Scientist: A tyrosine on one of the target's helices sits between the starting binder's two contacting helices. The target is prophage P1 protein 12, a phage transcription regulator from Lactobacillales, and the binder is an 89-residue minibinder.

Target: MTYTLRIRELRQKLGLSQSALADKSGVPQTTISAIESGTNLTYETAKKLARALGVSTDELSVEVTE

Starting binder: SPPTRAHRVFFNMAIDNLERAVKAGDVRATLLFIADLVRVAVEGGFPRAAIEEAYRIKELIERHFGDPKDRERAKKRLLKEIKRLRRLQ

The predicted pose of the binder on its target:
């Protein structure tokens, strides 16, 4: 099973900069930038981002079929 | 309640990240990812066998992987236990 993270998409739909999302979530802006560039996401960080984006953690990813 | 799709996604991501950190000998990253793995396993309501194996892996890391004298032996053991954990979901 493969997945794609939707952090950038969801952030942009709310009109939030990476810095604004950092302020809202408590996740450092540099961590958000790294995640949007493909770096690892932990469960704890995922929960913080989901809360700030107004979604469930299920909504942070989408299954990709090849 | 059983694990959600998100719980399964982040559980498997934590296992993949843990395995990568163990192979690299990266003690700090290994400690981070085992803590993340245990948290998602417990909060996600994963099977008892999987939770118990995650705690066994945590103990091996804490007792042996951080000690340079044990690290290579601990690495081999940890990779075997990670393989077992993948089958216990």
């Amino acid at each position: 099973m493969t997945y794609t993270l939707r952090i950038r998409e969801l952030r942009q739909k709310l009109g939030l900069s990476q810095s604004a999302l950092a302020d809202k979530s408590g996740v450092p802006q540099t961590t958000i930038s790294a995640i949007e560039s493909g770096t690892n996401l932990t469960y704890e960080t995922a929960k913080k981002l989901a809360r700030a984006l107004g979604v469930s953690t299920d909504e942070l990813s989408v299954e990709v079929t090849e | 309640s059983p694990p959600t799709r998100a719980h399964r996604v982040f559980f498997n991501m934590a296992i993949d990240n843990l395995e990568r950190a163990v192979k690299a000998g990266d003690v700090r990253a290994t400690l981070l990812f085992i803590a993340d793995l245990v948290r998602v396993a417990v909060e996600g309501g994963f099977p008892r066998a999987a939770i118990e194996e995650a705690y066994r892996i945590k103990e091996l890391i804490e007792r042996h992987f951080g000690d340079p004298k044990d690290r290579e032996r601990a690495k081999k053991r940890l990779l075997k236990e990670i393989k077992r954990l993948r089958r216990l979901q």

Colleague: That is the target's Tyr43. All structures and binding outcomes here are computed predictions, not laboratory measurements. Each step makes substitutions in the best binder so far, the incumbent, and is judged against it.

Scientist: The binder's Ala6 rests against the target's Thr57 and Asp58, and its backbone hydrogen-bonds to Asp58. After A6S, how well does it bind?

Colleague: Probably about as well as before, so the starting design stays. Serine keeps those contacts and adds hydrogen bonds to both residues, which may only repay the cost of taking its hydroxyl out of water.

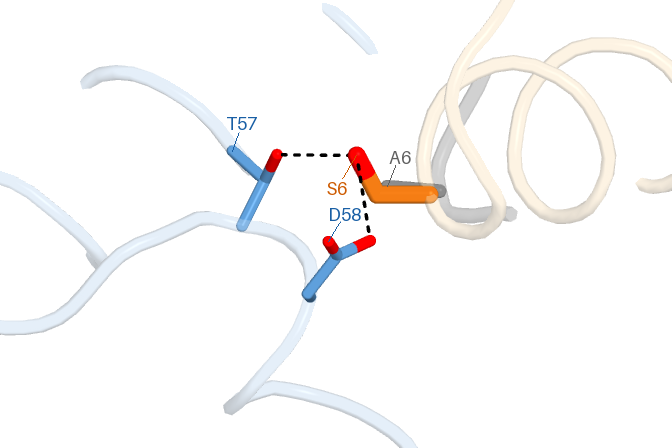
A6S beside the target's Thr57 and Asp58, with the old side chain gray, the new one orange and target residues blue. Dashes in these pictures mark polar contacts in a single prediction; the text goes by what most predictions agree on, which may be fewer bonds.

Scientist: Take T4A, F10Y and E43R. Thr4 grazes the target's Asp58, Phe10 lies against its Leu41, Tyr43 and Ala46, and Glu43 touches its Tyr43 and forms a salt bridge with its Lys47. Is binding better or worse?

Colleague: Worse, by prediction, and no reliable pose emerges. A hydroxyl in a greasy patch or an arginine facing lysine could be responsible, but the effects can't be separated.

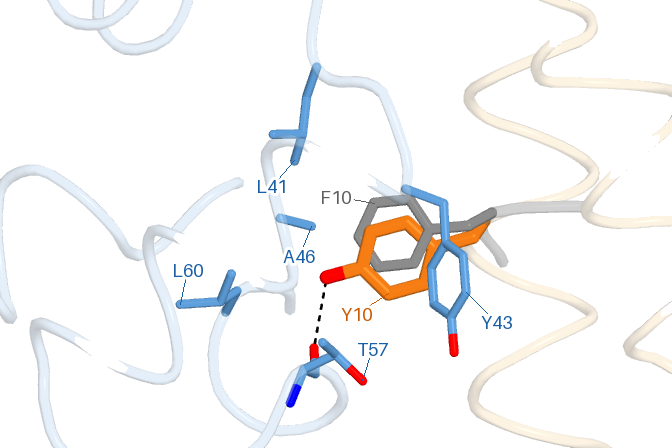
F10Y among the target's Leu41, Tyr43, Ala46, Thr57 and Leu60.

Scientist: How would A6Q, N17Y and F33S change engagement? Ala6 sits by the target's Thr57 and Asp58, Asn17 hydrogen-bonds to its Asn40, and Phe33 leans on its Thr42.

Colleague: They greatly weaken predicted engagement, leaving the pose uncertain. Glutamine may crowd a close approach, while serine offers little of phenylalanine's surface.

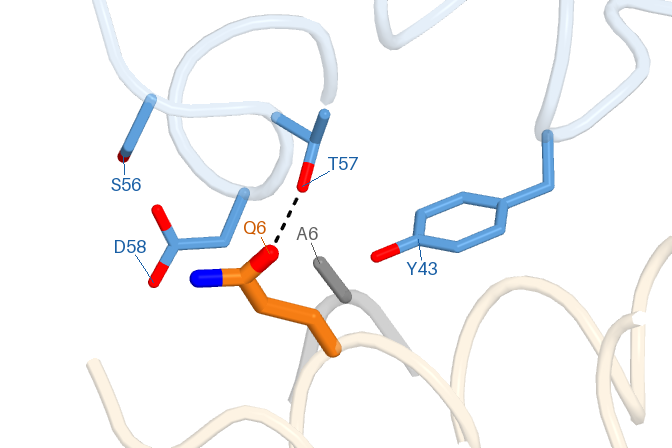
A6Q near the target's Tyr43, Thr57 and Asp58.

Scientist: Suppose someone swaps in R5H, A6S and F10L. Arg5 hydrogen-bonds to the target's Asp58 and Ser61, and Ala6 and Phe10 still have their starting contacts. Is that an upgrade?

Colleague: Yes, a predicted upgrade, and it becomes the incumbent. His5 lies along the target's Met1, Ser61, Val62 and Glu63, hydrogen-bonding to Ser61 and the Glu63 backbone. Ser6 bonds to Ser61 and the backbone of Thr57 and Asp58, and Leu10 keeps phenylalanine's partners. The binder's Thr4 also gains a bond to Asp58, and its Arg8 reaches Met1. The first helix seems better seated, though no single substitution can take the credit here.

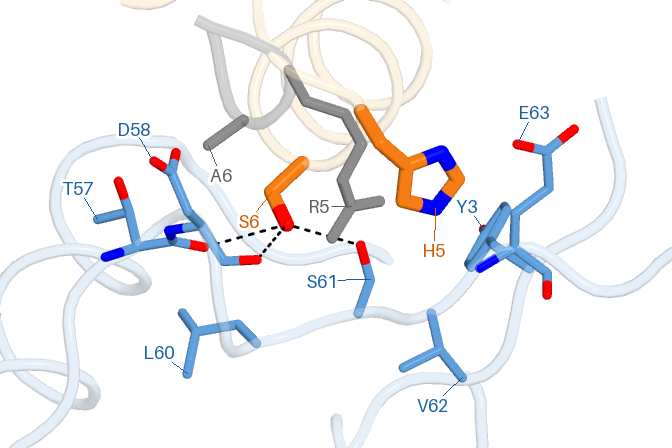
R5H and A6S beside the target's Thr57, Asp58, Ser61, Val62 and Glu63.

Scientist: Val9 contacts the target's Tyr3, Asn17 now only skims its Asn40, Leu41 and Thr42, and Glu43 bonds to its Tyr43 and Lys47. After V9Y, N17A and E43Y, how well does the binder bind?

Colleague: Probably far less well, with no dependable placement. Tyrosine may be too bulky at position 9, and at position 43 it cannot form the salt bridge.

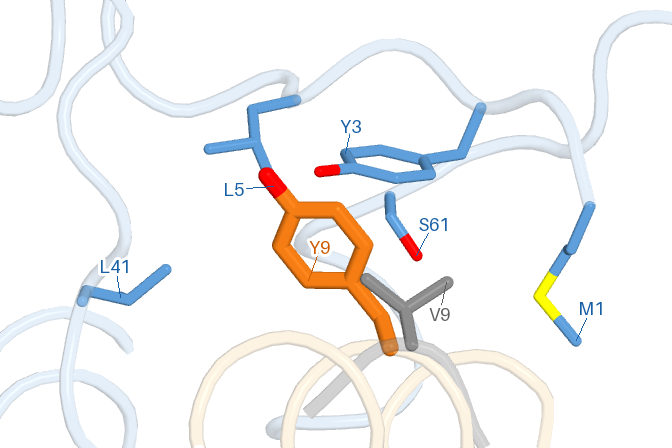
V9Y laid onto the earlier design's pose, near the target's Met1, Tyr3, Leu5, Leu41 and Ser61.

Scientist: Tell me whether T4S with V42I leaves binding better or worse. Thr4 touches and hydrogen-bonds to the target's Asp58, while Val42 has no lasting target contact.

Colleague: Better, in the prediction, so both carry forward. Ser4 keeps the hydrogen bond, Ile42 stays off the target, and the binder's His7 gains a bond to the target's Tyr43. Isoleucine might firm up the binder's fold, but the contacts don't show which substitution helps.

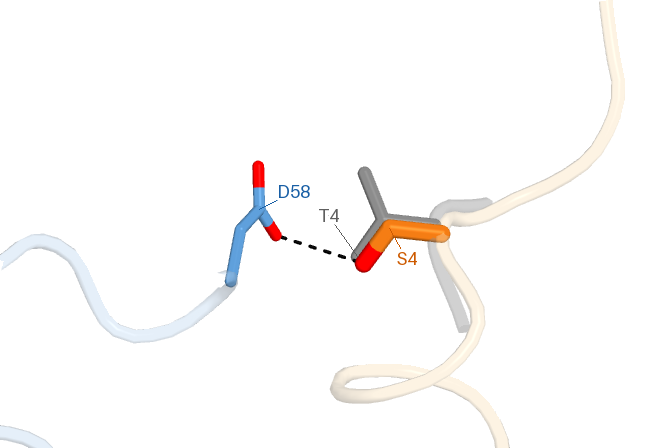
T4S next to the target's Asp58.

Scientist: Ala29, on the binder's second helix, makes no regular contact with the target. How would A29R change engagement?

Colleague: It leaves modelled engagement about unchanged and isn't kept. Arginine finds no steady partner either, so its charge probably has little to act on.

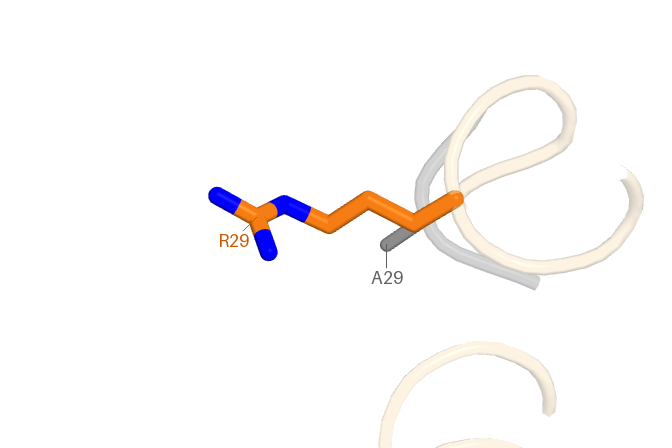
A29R, with no target residue close enough to be drawn.

Scientist: Would D16E with V40I be an upgrade? Asp16 brushes the target's Asn40, and the binder's Val40 presses against the target's Tyr43.

Colleague: No, a large predicted downgrade, without a trustworthy pose. Each adds just one carbon. I suspect there is little spare room against Tyr43, though D16E could contribute.

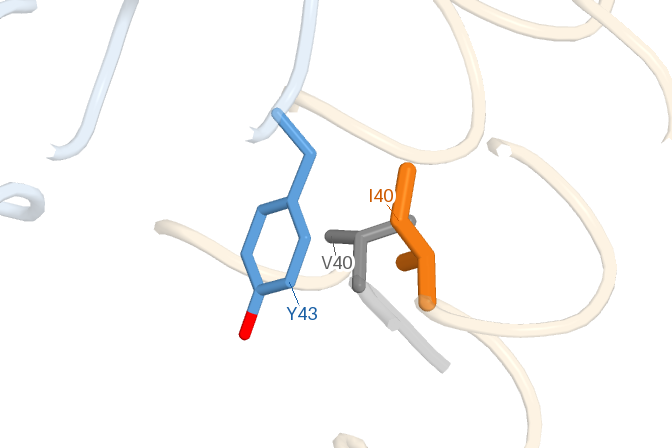
V40I beside the target's Tyr43.

Scientist: Leu10 nestles against the target's Leu41, Tyr43 and Ala46. After L10F alone, restoring the original residue, how well does the binder bind?

Colleague: Probably far less well. Phenylalanine touches the same residues, but the binder's His5 loses its contacts with the target's Ser61 and Val62. The larger ring may shift the helix and unseat the histidine. In this background, leucine itself matters.

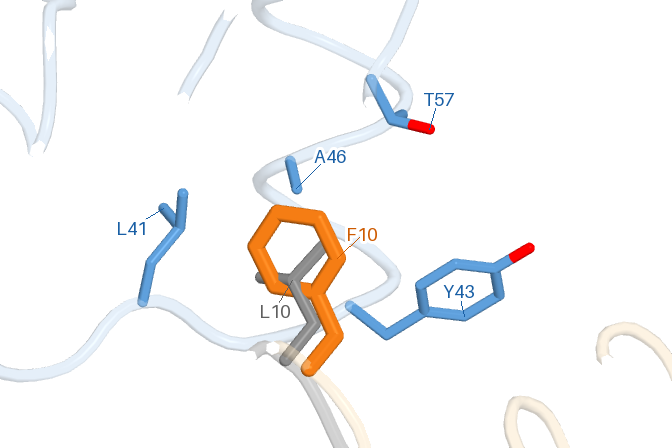
L10F against the target's Leu41, Tyr43, Ala46 and Thr57.

Scientist: Arg39 lies against the target's Tyr43 and forms a salt bridge with its Glu44, but is also near its Lys47. Does R39E leave binding better or worse?

Colleague: Better, as computed, making this the incumbent. Glu39 keeps the Tyr43 contact and pairs with Lys47. Turning that repulsion into attraction apparently outweighs losing both the Glu44 bridge and the bond from the binder's His7 to Tyr43.

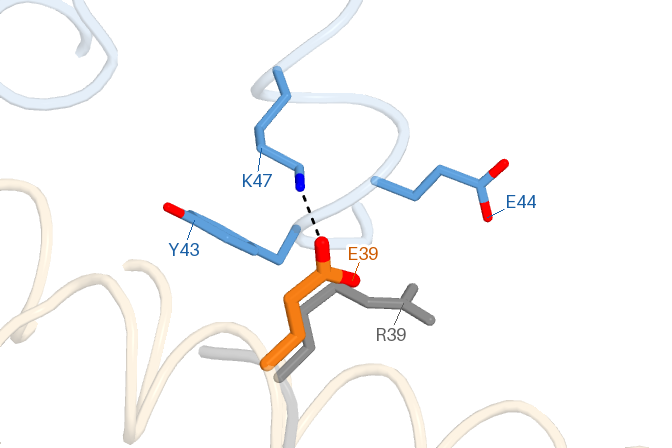
R39E near the target's Tyr43, Glu44 and Lys47.

Scientist: How would H5R, H7L and E43Q change engagement? His5 spans the target's Met1 and Ser61 through Glu63. His7 touches its Tyr43 and bonds to its Thr57 and Asp58, and Glu43 holds its Tyr43 and Lys47.

Colleague: They sharply weaken predicted engagement, and the binder's position becomes unclear. Leucine's side chain cannot hydrogen-bond, glutamine lacks the charge, and arginine lacks histidine's compact ring. Any of these might matter.

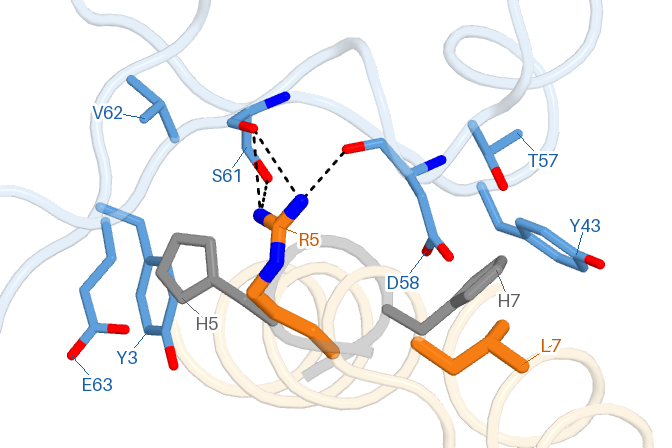
H5R and H7L near the target's Tyr43, Thr57, Asp58 and Ser61 through Glu63.

Scientist: Suppose S4L, R8Y and R20T go in. Ser4 hydrogen-bonds to the target's Asp58, while Arg8 and Arg20 only graze its Met1 and Asn40, respectively. An upgrade?

Colleague: No, a steep downgrade in the prediction. Leu4 hardly reaches Asp58, and Tyr8 and Thr20 find no stable partners. The binder's Ser6 gains a bond to Asp58, but His5 loses much of its hold on Ser61 through Glu63. Losing the hydroxyl at position 4 may loosen the start of the helix.

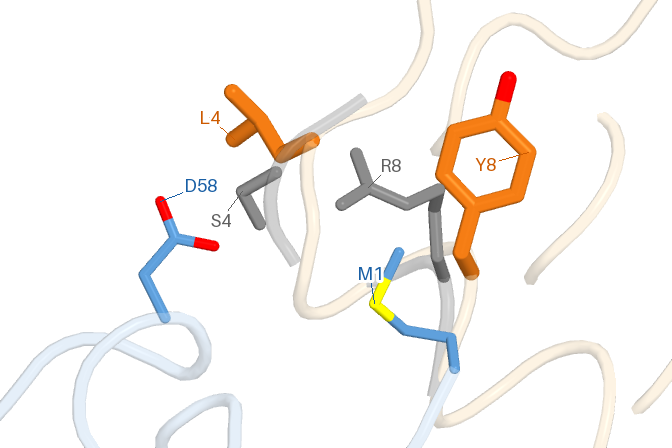
S4L and R8Y near the target's Met1 and Asp58.

Scientist: Val9 meets the target's Tyr3, Leu10 its Leu41, Tyr43 and Ala46, and Arg20 just reaches its Asn40. After V9L, L10M and R20Q, how well does the binder bind?

Colleague: Probably much less well. Leu9 makes only glancing contacts, Gln20 has no steady ones, and Met10 trades Leu41 for the target's Thr57 and Leu60. The binder's His5 gains Tyr3 but loses Glu63, suggesting that the longer hydrophobic side chains displace the helix.

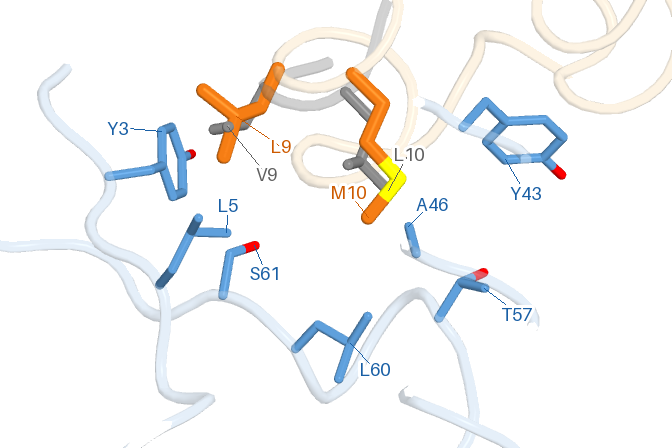
L10M and V9L among the target's Tyr3, Leu5, Tyr43, Ala46, Thr57 and Leu60.

Scientist: Is binding better or worse with S6D and D16N? Ser6 bonds to the backbone of the target's Asp58 and Ser61, and Asp16 lightly touches its Asn40.

Colleague: Far worse, by prediction. Asn16 remains marginal, while Asp6 bonds to the target's backbone from Glu59 to Ser61. However, the binder's His5 loses Val62 and its bond to Glu63, and His7 trades its Thr57 bond for one to Tyr43. A carboxylate may suit this acidic stretch poorly.

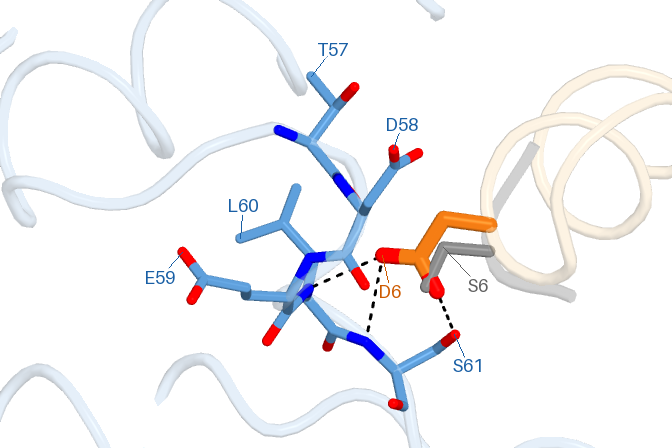
S6D beside the target's Thr57, Asp58, Glu59, Leu60 and Ser61.

Scientist: How would S6N, E39R and E43D change engagement? Ser6 holds that same target backbone, and both glutamates contact the target's Tyr43 and pair with its Lys47.

Colleague: They strongly weaken computed engagement. Arg39 and Asp43 still touch Tyr43, but neither pairs with Lys47, one being positive and the other probably too short. Asn6 bonds to the Thr57 and Asp58 backbone, while the binder's His5 loses its bonds to Ser61 and Glu63. Both regions may contribute.

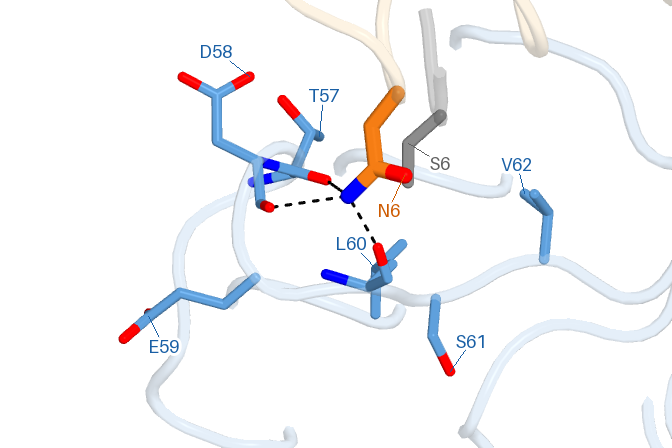
S6N near the target's Thr57 through Val62.

Scientist: Would H5K, H7N and G44R be an upgrade? His5 lies along the target's Met1 and Ser61 through Glu63, His7 contacts its Tyr43, Thr57 and Asp58, and Gly44 has no consistent partner.

Colleague: No, a large predicted downgrade. Arg44 reaches Tyr43 and forms a salt bridge with Asp58, but Lys5 and Asn7 only skim Glu63 and Asp58, respectively. The binder's Leu10 also loses the target's Leu41 and Ala46. The new bridge seemingly cannot repay those losses.

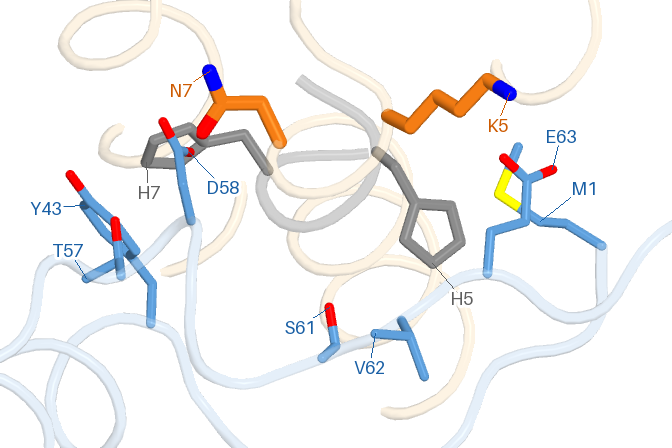
H5K and H7N near the target's Met1, Tyr43, Thr57, Asp58 and Ser61 through Glu63.

Scientist: Which design comes out best overall?

Colleague: The one carrying T4S, R5H, A6S, F10L, R39E and V42I. It is predicted to bind far better than the start, with a confidently modelled interface.

Final binder: SPPSHSHRVLFNMAIDNLERAVKAGDVRATLLFIADLVEVAIEGGFPRAAIEEAYRIKELIERHFGDPKDRERAKKRLLKEIKRLRRLQ

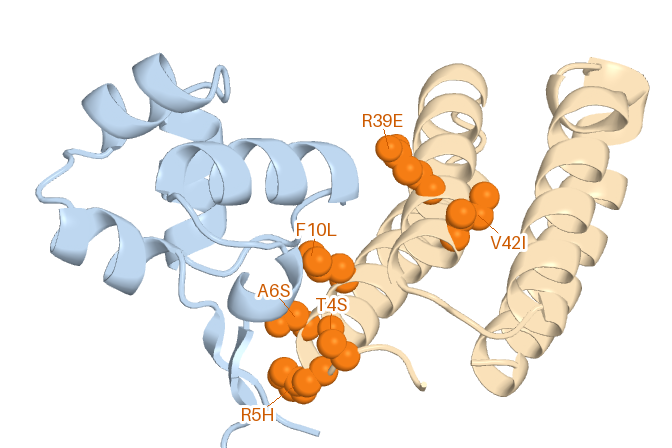
The whole final complex, with the target pale blue, the binder pale orange and the side chains that differ from the start as orange spheres.

Scientist: So what does this target want from a binder?

Colleague: The predictions favor surrounding its Tyr43 with the binder's His7, Leu10, Asp36, Glu39, Val40 and Glu43, with both glutamates reaching the target's Lys47 and Asp36 bonding to its backbone. Along the target's Thr57 through Glu63, they favor small hydroxyl side chains at binder positions 4 and 6 and histidines at 5 and 7. The binder's Val9, Met13 and Phe33 supply hydrophobic contact with the target's Tyr3, Leu41 and Thr42.

The clearest things to avoid, on these predictions, are phenylalanine at binder position 10 and a positive charge at 39. Larger side chains at 6, 9 and 40, and replacements for Glu43 or either histidine, also fare badly, though only ever alongside other substitutions. New contacts seem worth little when they come at the expense of His5's hold on the target.